# A minibinder against a NIPSNAP domain-containing protein

The target is a NIPSNAP domain-containing protein from Stappiaceae.

Target sequence: MITCYIKYEIEPAKLNEFEEYARMWIPLVEKFGGTHHGYYLPHESPSDLAVCLFSFPSLADYEAYRAKSMEDADCQKAFRFAEETACIRRYDRHFLRPVT

Starting binder sequence: GGRLVMPFSDDPEEIERILKEAIEEARKLAKEKGVELEIKRKGDTYRIRAKRRELELVITLVVEDADAEAAARLILQFLKSLVDPNSKAFYAPQ

This is the structural model for those sequences.
Amino acid sequence: MITCYIKYEIEPAKLNEFEEYARMWIPLVEKFGGTHHGYYLPHESPSDLAVCLFSFPSLADYEAYRAKSMEDADCQKAFRFAEETACIRRYDRHFLRPVT
Amino acid sequence: GGRLVMPFSDDPEEIERILKEAIEEARKLAKEKGVELEIKRKGDTYRIRAKRRELELVITLVVEDADAEAAARLILQFLKSLVDPNSKAFYAPQ
Repeated sequence: MITCYIKYEIEPAKLNEFEEYARMWIPLVEKFGGTHHGYYLPHESPSDLAVCLFSFPSLADYEAYRAKSMEDADCQKAFRFAEETACIRRYDRHFLRPVT
Repeated sequence: GGRLVMPFSDDPEEIERILKEAIEEARKLAKEKGVELEIKRKGDTYRIRAKRRELELVITLVVEDADAEAAARLILQFLKSLVDPNSKAFYAPQ
């Protein structure tokens, strides 16, 4: 089991757009065999911080998901949405081992 | 290019050689295409930073043990996408 952790720096004026982006991705990750653990947005934290976590059975399964997503029409719509809105300023992607 | 596509290998020395060559090719292509790309290695850890207009990304991967081939293939996939100005990979954090 591998967990992908993504820390985002969001454009604060476009938090609503980021929420819409996040709602697209929860089912899309699951469409390709992932388990989404959710997106988390600022409450008592800097206004530009967001995080998400999702898991795949292996890093190889994550690689296969990435390749398929680049050809998937729903994923392409989400990519264009992020590009058009510019709601994301920066992101860091990490792969973590969950404690079981 | 061809060096950004990893053949199957489970030999750690061959994986390291493939990644070294792919990183040099990615740096060359990024310079030629005017793409902002930085790749750093510390031990088994690879850190890739790229920027396009207002968007900056950082990817960190560890290439070790049973996952080494998959991690290396992901590094090559990311490098190939990041040096292609037509790629939407910058907008695909997931």

All structures and binding effects described here are inferred by computation rather than observed.

## The second helix and the paired strand

The first mutant carries the binder edits L55V, L74H and Q77S, which are predicted to reduce binding greatly. In the starting design, binder L55 on the third strand lies against target I88, R89 and Y91. On the binder's second helix, L74 nestles among target L59, Y62 and E63, while Q77 only grazes the surface. The mutant cannot be placed reliably, perhaps because a shorter valine and a more polar histidine cover these patches poorly. The starting sequence remains the working design.

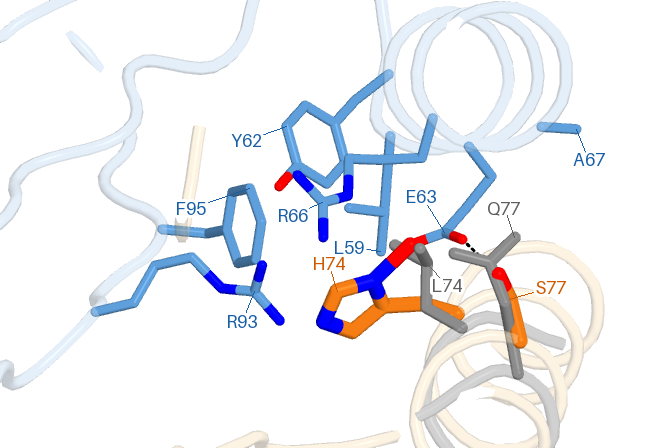
Binder edits L74H and Q77S near target L59, Y62, E63 and R66, with old side chains in gray, new ones in orange and target residues in blue. Throughout, dashed lines are the polar contacts of just the one model drawn; the description keeps to bonds found in a majority of the models.

After E54D, E56I and L74K, the binder is expected to show a large loss in affinity relative to the working design. Binder E54 is peripheral, but E56 pairs its backbone with target R89 and Y91 and forms a salt bridge with target R90. Isoleucine cannot make that bridge, and lysine brings a charge to the patch around target L59. Either could explain why no dependable complex emerges.

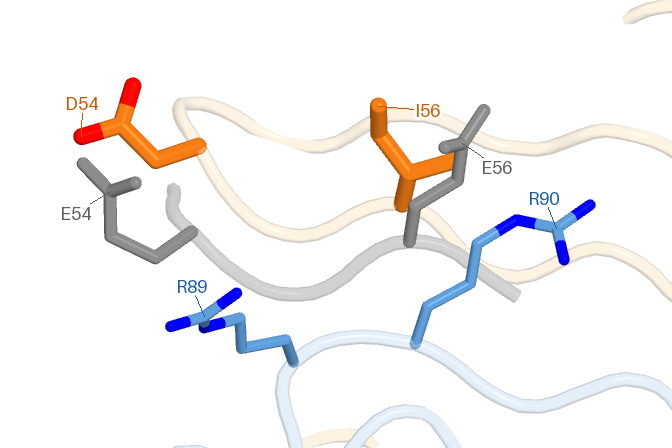
Binder edits E56I and E54D, overlaid on the working design's pose beside target R89 and R90.

For E54D, A71Q and L74K, the predicted direction of binding is steeply downward. Binder E56 is intact this time, yet the binding mode is again uncertain. Binder E54 and A71 only brush target R89 and L59 respectively, so suspicion falls on replacing the well-packed leucine with lysine, though that edit is not isolated.

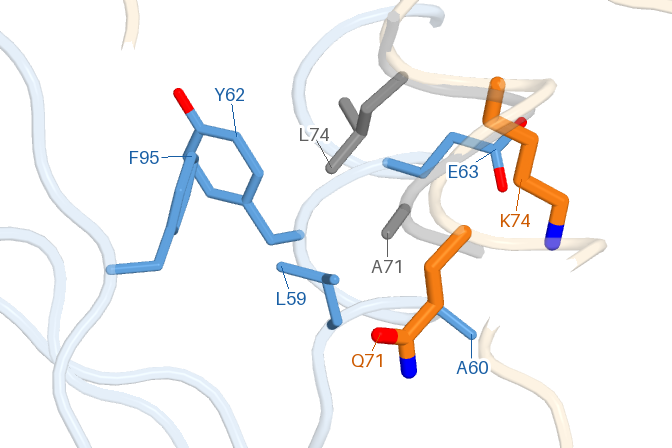
Binder edits L74K and A71Q, overlaid on the working design's pose near target L59, A60, Y62 and E63.

The next mutant combines E56N, R73H and L74M, and the prediction is much weaker binding. The model settles on no clear arrangement. Methionine keeps binder position 74 nonpolar, but asparagine and a mostly neutral histidine remove the charges that pair with target R90 and E63. Lost attraction and altered packing may both contribute.

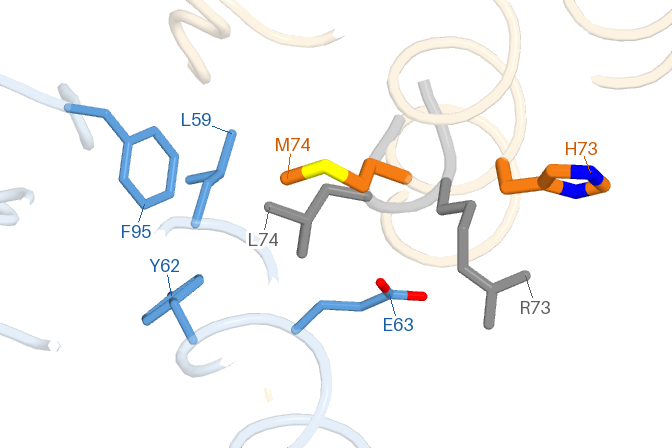
Binder edits L74M and R73H, superimposed on the working design's pose with target L59, Y62, E63 and F95.

## The C-terminal tail and the strand beside it

After K40E, K88T and Y91L, modelled affinity falls below that of the working design. Binder position 40 has no lasting contact in either form. Binder K88 rests on target F79 and forms a salt bridge with target E83, whereas threonine scarcely reaches them. Leucine at binder position 91 keeps target A82 and E83 but loses F79. Binder A89 picks up that ring, apparently without compensating for these losses and for reduced contact with target R93.

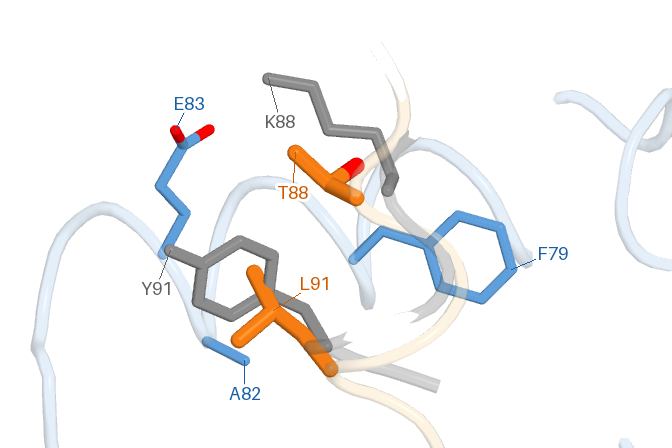
Binder edits Y91L and K88T beside target F79, A82 and E83.

With L55V, L74F and Q94W, computed binding moves sharply downward. Q94, the binder's last residue, hydrogen-bonds to target Y8, Y21 and Y39 in a pocket that also includes W25, V29 and F54. Tryptophan is much larger and cannot both donate and accept hydrogen bonds as an amide does. That may be why no convincing complex is found, although the leucine replacements could be equally responsible.

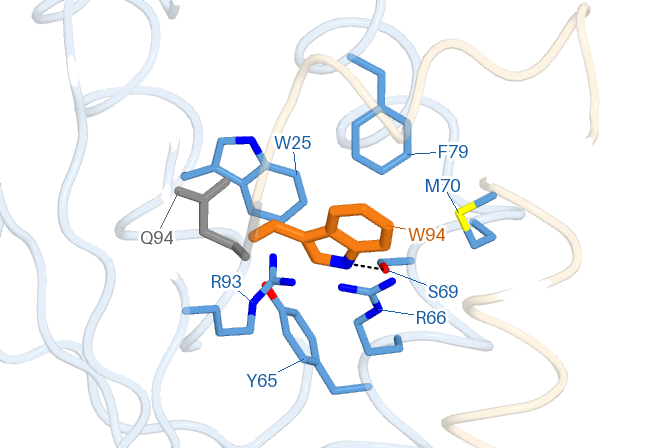
Binder edit Q94W among target W25, Y65, R66, F79 and R93.

Another mutant brings together L55Y, V58E and A71Y. The predicted effect is a large reduction in binding, with no trustworthy placement. Binder V58 pairs its backbone with target Y91 and R93 and lies against target D92, so a glutamate here would plausibly be repelled. The tyrosines may also crowd sites previously filled by leucine and alanine.

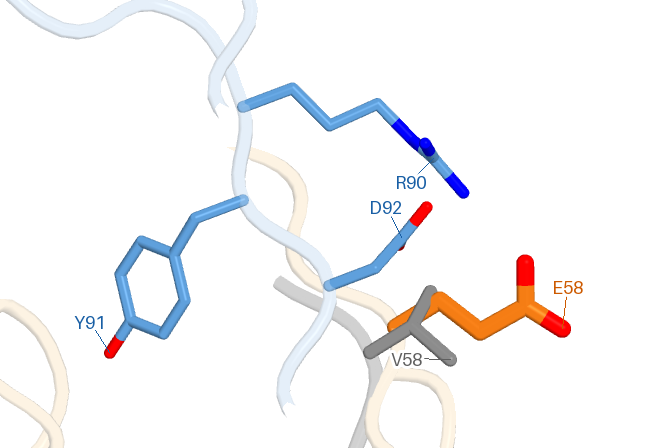
Binder edit V58E, overlaid on the working design's pose next to target R90, Y91 and D92.

After T60K, A89G and Y91L, the binder is expected to lose much of its affinity. In the working design, binder T60 pairs with the backbone of target R93, binder A89 skims target M70 and Y91, and binder Y91 covers target F79, A82 and E83. Lysine near an arginine, a more flexible tail and a lost ring are all possible costs, but the mutant's geometry is too uncertain to distinguish them.

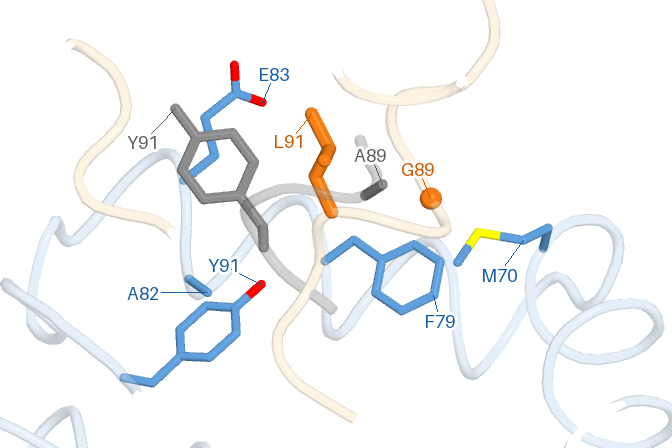
Binder edits Y91L and A89G, superimposed on the working design's pose near target M70, F79, A82 and E83.

For D67L, A70V and Q94R, predicted binding heads downward. Binder position 67 loses touch with target L59, while V70 keeps alanine's contacts with target L59 and A60. Binder R94 finds new hydrogen bonds, including to target S69, but gives up those to target Y8, Y21 and Y39 and approaches the like charge of target R66. The pocket seems better suited to a neutral amide.

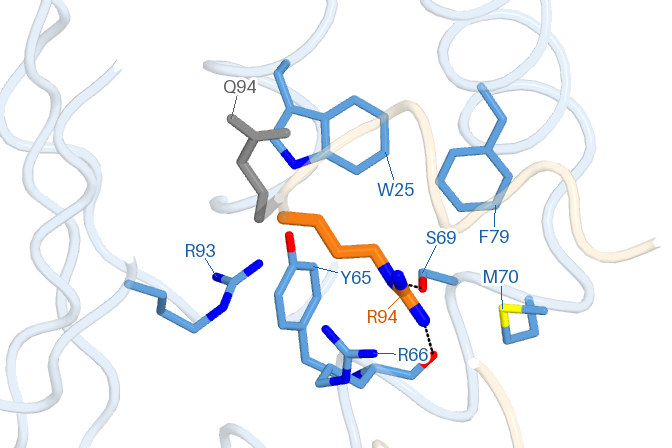
Binder edit Q94R with target W25, Y65, R66, S69 and F79.

The edits V58K, F90L and A92E come next, and are predicted to weaken binding severely. Salt bridges do appear, from binder K58 to target D92 and from binder E92 to target R66. However, binder positions 58 and 90 lose their backbone hydrogen bonds to target Y91, position 92 loses its own to target R66 and R93, and binder L55 leaves target I88 and R89. Added charge pairs appear to be a poor exchange for this close backbone fit.

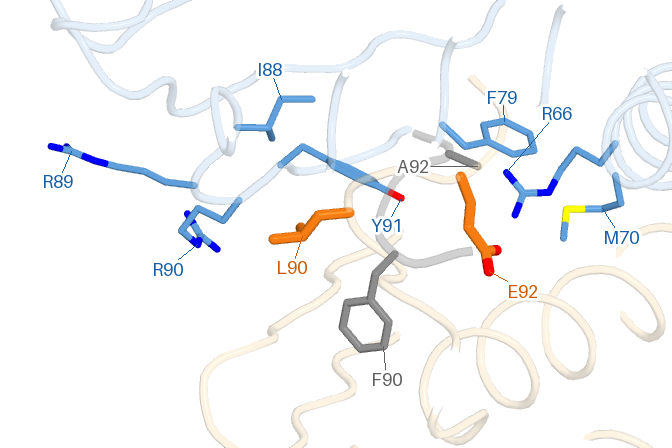
Binder edits A92E and F90L near target R66, M70, F79 and Y91.

## The target helix from L59 to M70

After L57G, S81E and K88P, the binder shows a predicted gain in affinity, and this mutant becomes the working design. Binder S81 has no stable contact, whereas the longer, acidic glutamate forms a salt bridge with target R66 and leans on target M70. Binder Q77 and F78 also engage that arginine. Binder P88 keeps target F79 and may stiffen the tail, but forfeits the bridge to target E83. Binder G57 nearly loses target Y91, and the binder's own Y91 sheds contacts. The new grip around target R66 plausibly outweighs these costs, though no edit is tested alone.

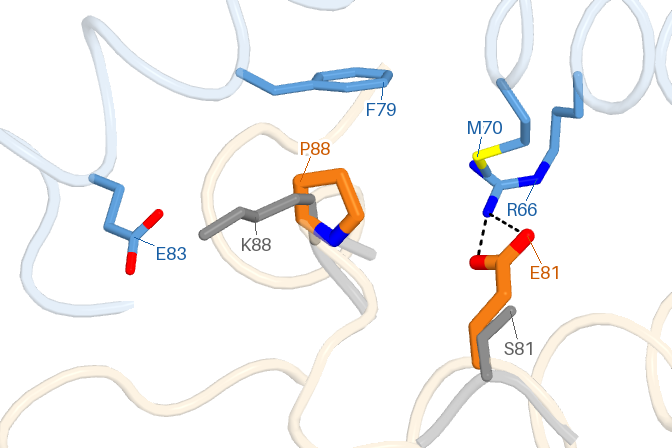
Binder edits K88P and S81E with target R66, M70, F79 and E83.

With E54P, A71K and E81S, the modelled direction is strongly downward. Restoring serine at binder position 81 removes the salt bridge to target R66 and most contact with target M70. Binder K71 now rests on target L59, but binder D67 and A70 leave it, and P54 stays marginal. The result fits a useful role for the glutamate, although the rearrangement around target L59 may matter too.

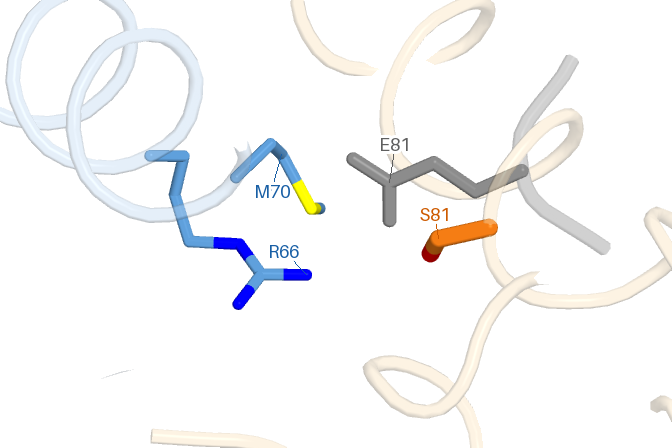
Binder edit E81S beside target R66 and M70.

A mutant with A70L, A71R and F78L is predicted to bind far more weakly than the working design. Binder L70 keeps target L59 and A60, and R71 remains at the fringe. The ring of binder F78 lies against target R66, R93 and F95, while leucine only grazes R93. Binder D67, R73 and Q77 also lose contacts, suggesting that the whole helix sits less well.

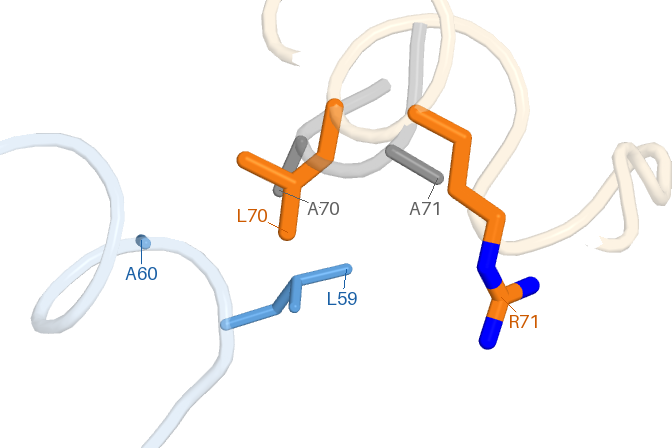
Binder edits A70L and A71R next to target L59 and A60.

After R47L, T60Q and L74I, a loss in affinity is expected. Binder L47 removes a like charge near target R90, Q60 preserves the backbone pairing with target R93, and I74 still touches target L59, Y62 and E63. Binder R73 loses its salt bridge to target E63, and binder Q77 its hydrogen bond to target R66. Beta-branched isoleucine may suit the helix less well, but the contacts do not settle the cause.

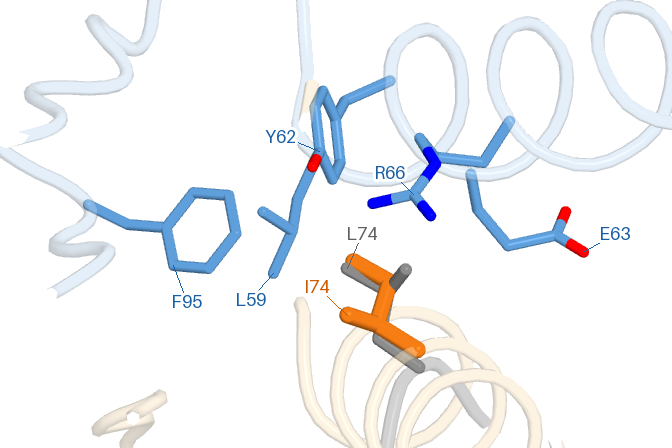
Binder edit L74I among target L59, Y62, E63, R66 and F95.

## The target's strand edge and the F79 helix

For V58I, A71F and A92Y, computed binding goes down. Binder I58 keeps valine's contacts, and F71 settles on target L59 as binder D67 leaves it. Binder A92 touches target Y21 and F79 in the working design, whereas tyrosine meets target W25, R66, M70 and F79. Binder E81 meanwhile loses target M70. The larger side chains may be displacing their neighbours more than adding to the fit.

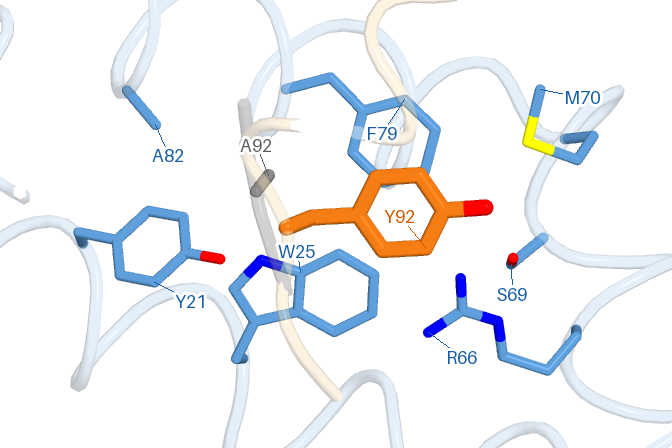
Binder edit A92Y surrounded by target Y21, W25, R66, M70 and F79.

The combination E56D, G57S and F78W is predicted to reduce binding. Binder D56 retains the strand pairing and the bridge to target R90, and S57 adds a hydrogen bond to target Y91. Binder W78 keeps target F95 but not R66 or R93, and binder R49 now lies close to the like-charged target R90. That repulsion or the bulkier ring may offset the new bond.

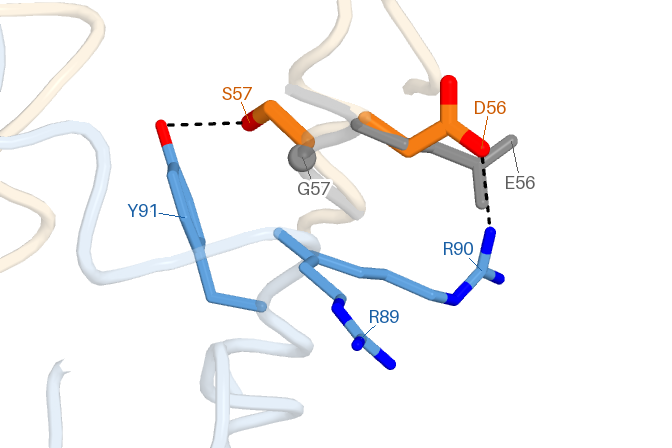
Binder edits E56D and G57S alongside target R89, R90 and Y91.

After V62E, L82A and Y91F, the binder is expected to show a large gain in affinity, and all three edits pass into the working design. Binder positions 62 and 82 have no persistent target contact before or after. Binder F91, a ring without tyrosine's hydroxyl, covers target A82 as well as E83. Binder I59, L61 and F78 gain packing against target F95, L59 and Y91 respectively, while the polar links from binder R73 and Q77 disappear and F78 leaves target R66. Better nonpolar seating is a reasonable inference, but the edits outside the interface could contribute indirectly.

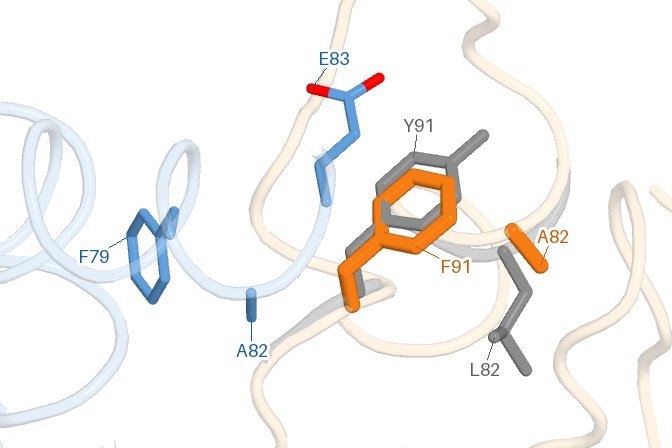
Binder edits Y91F and L82A with target F79, A82 and E83.

With F78Y, A89D and F91W, the predicted direction is downward. Each edited residue keeps its partners: binder Y78 meets target Y91, binder D89 meets target M70 and F79, and binder W91 meets target A82 and E83. Nearby, binder P88 loses target R80, and binder A92 loses target W25 and its backbone bond to target R66. A charge against nonpolar side chains, or the larger ring, may unsettle the tail. These edits are not kept.

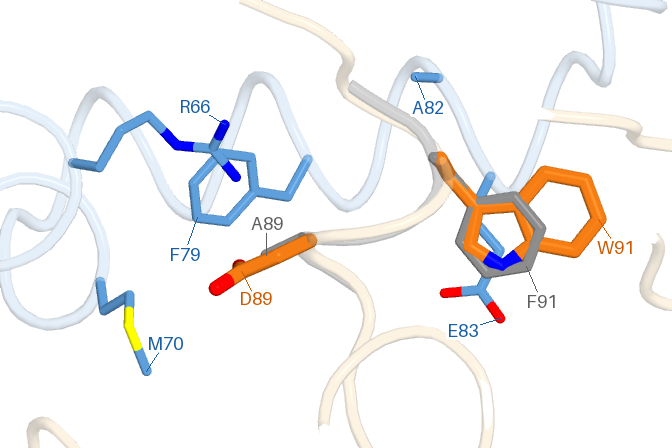
Binder edits F91W and A89D near target M70, F79, A82 and E83.

## The interface as a whole

The best design carries L57G, V62E, S81E, L82A, K88P and Y91F. It is predicted to bind far better than the starting design, and its interface is modelled with confidence.

Final binder sequence: GGRLVMPFSDDPEEIERILKEAIEEARKLAKEKGVELEIKRKGDTYRIRAKRRELEGVITLEVEDADAEAAARLILQFLKEAVDPNSPAFFAPQ

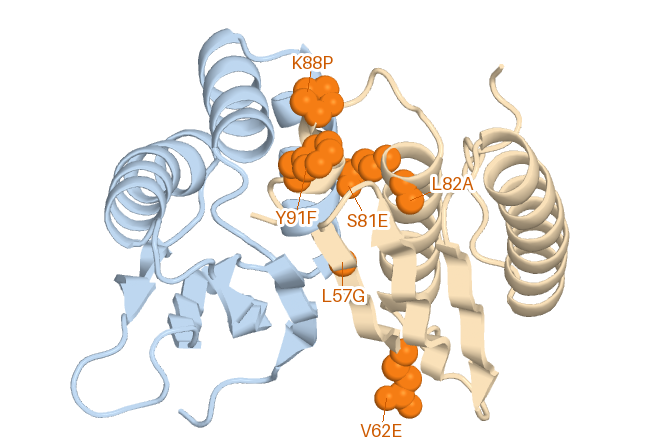
The whole final complex, with the target in pale blue, the binder in pale orange and side chains that differ from the start as orange spheres.

The predictions favor a binder strand whose backbone, at positions 56, 58 and 60, pairs with target R89, Y91 and R93. Along it, they favor leucine at 55, an acid at 56 facing target R90, a compact nonpolar residue at 58, and hydrophobic residues at 59 and 61 against target F95.

On the binder's helix, the preferred pattern is small residues at 70 and 71, leucine at 74 against target L59 and Y62, phenylalanine at 78, and glutamate at 81 opposite target R66. In the tail, binder P88, A89 and F91 present a nonpolar surface to the target's F79 helix. Compact binder residues A92 and P93 then lead to Q94, whose neutral amide meets the target's tyrosines.

Because every mutant combines edits, these individual preferences remain inferences. With that caution, the predictions argue against charge at binder positions 58, 74 and 89, bulky replacements at 71, 92 and 94, and new salt bridges that come at the expense of backbone pairing.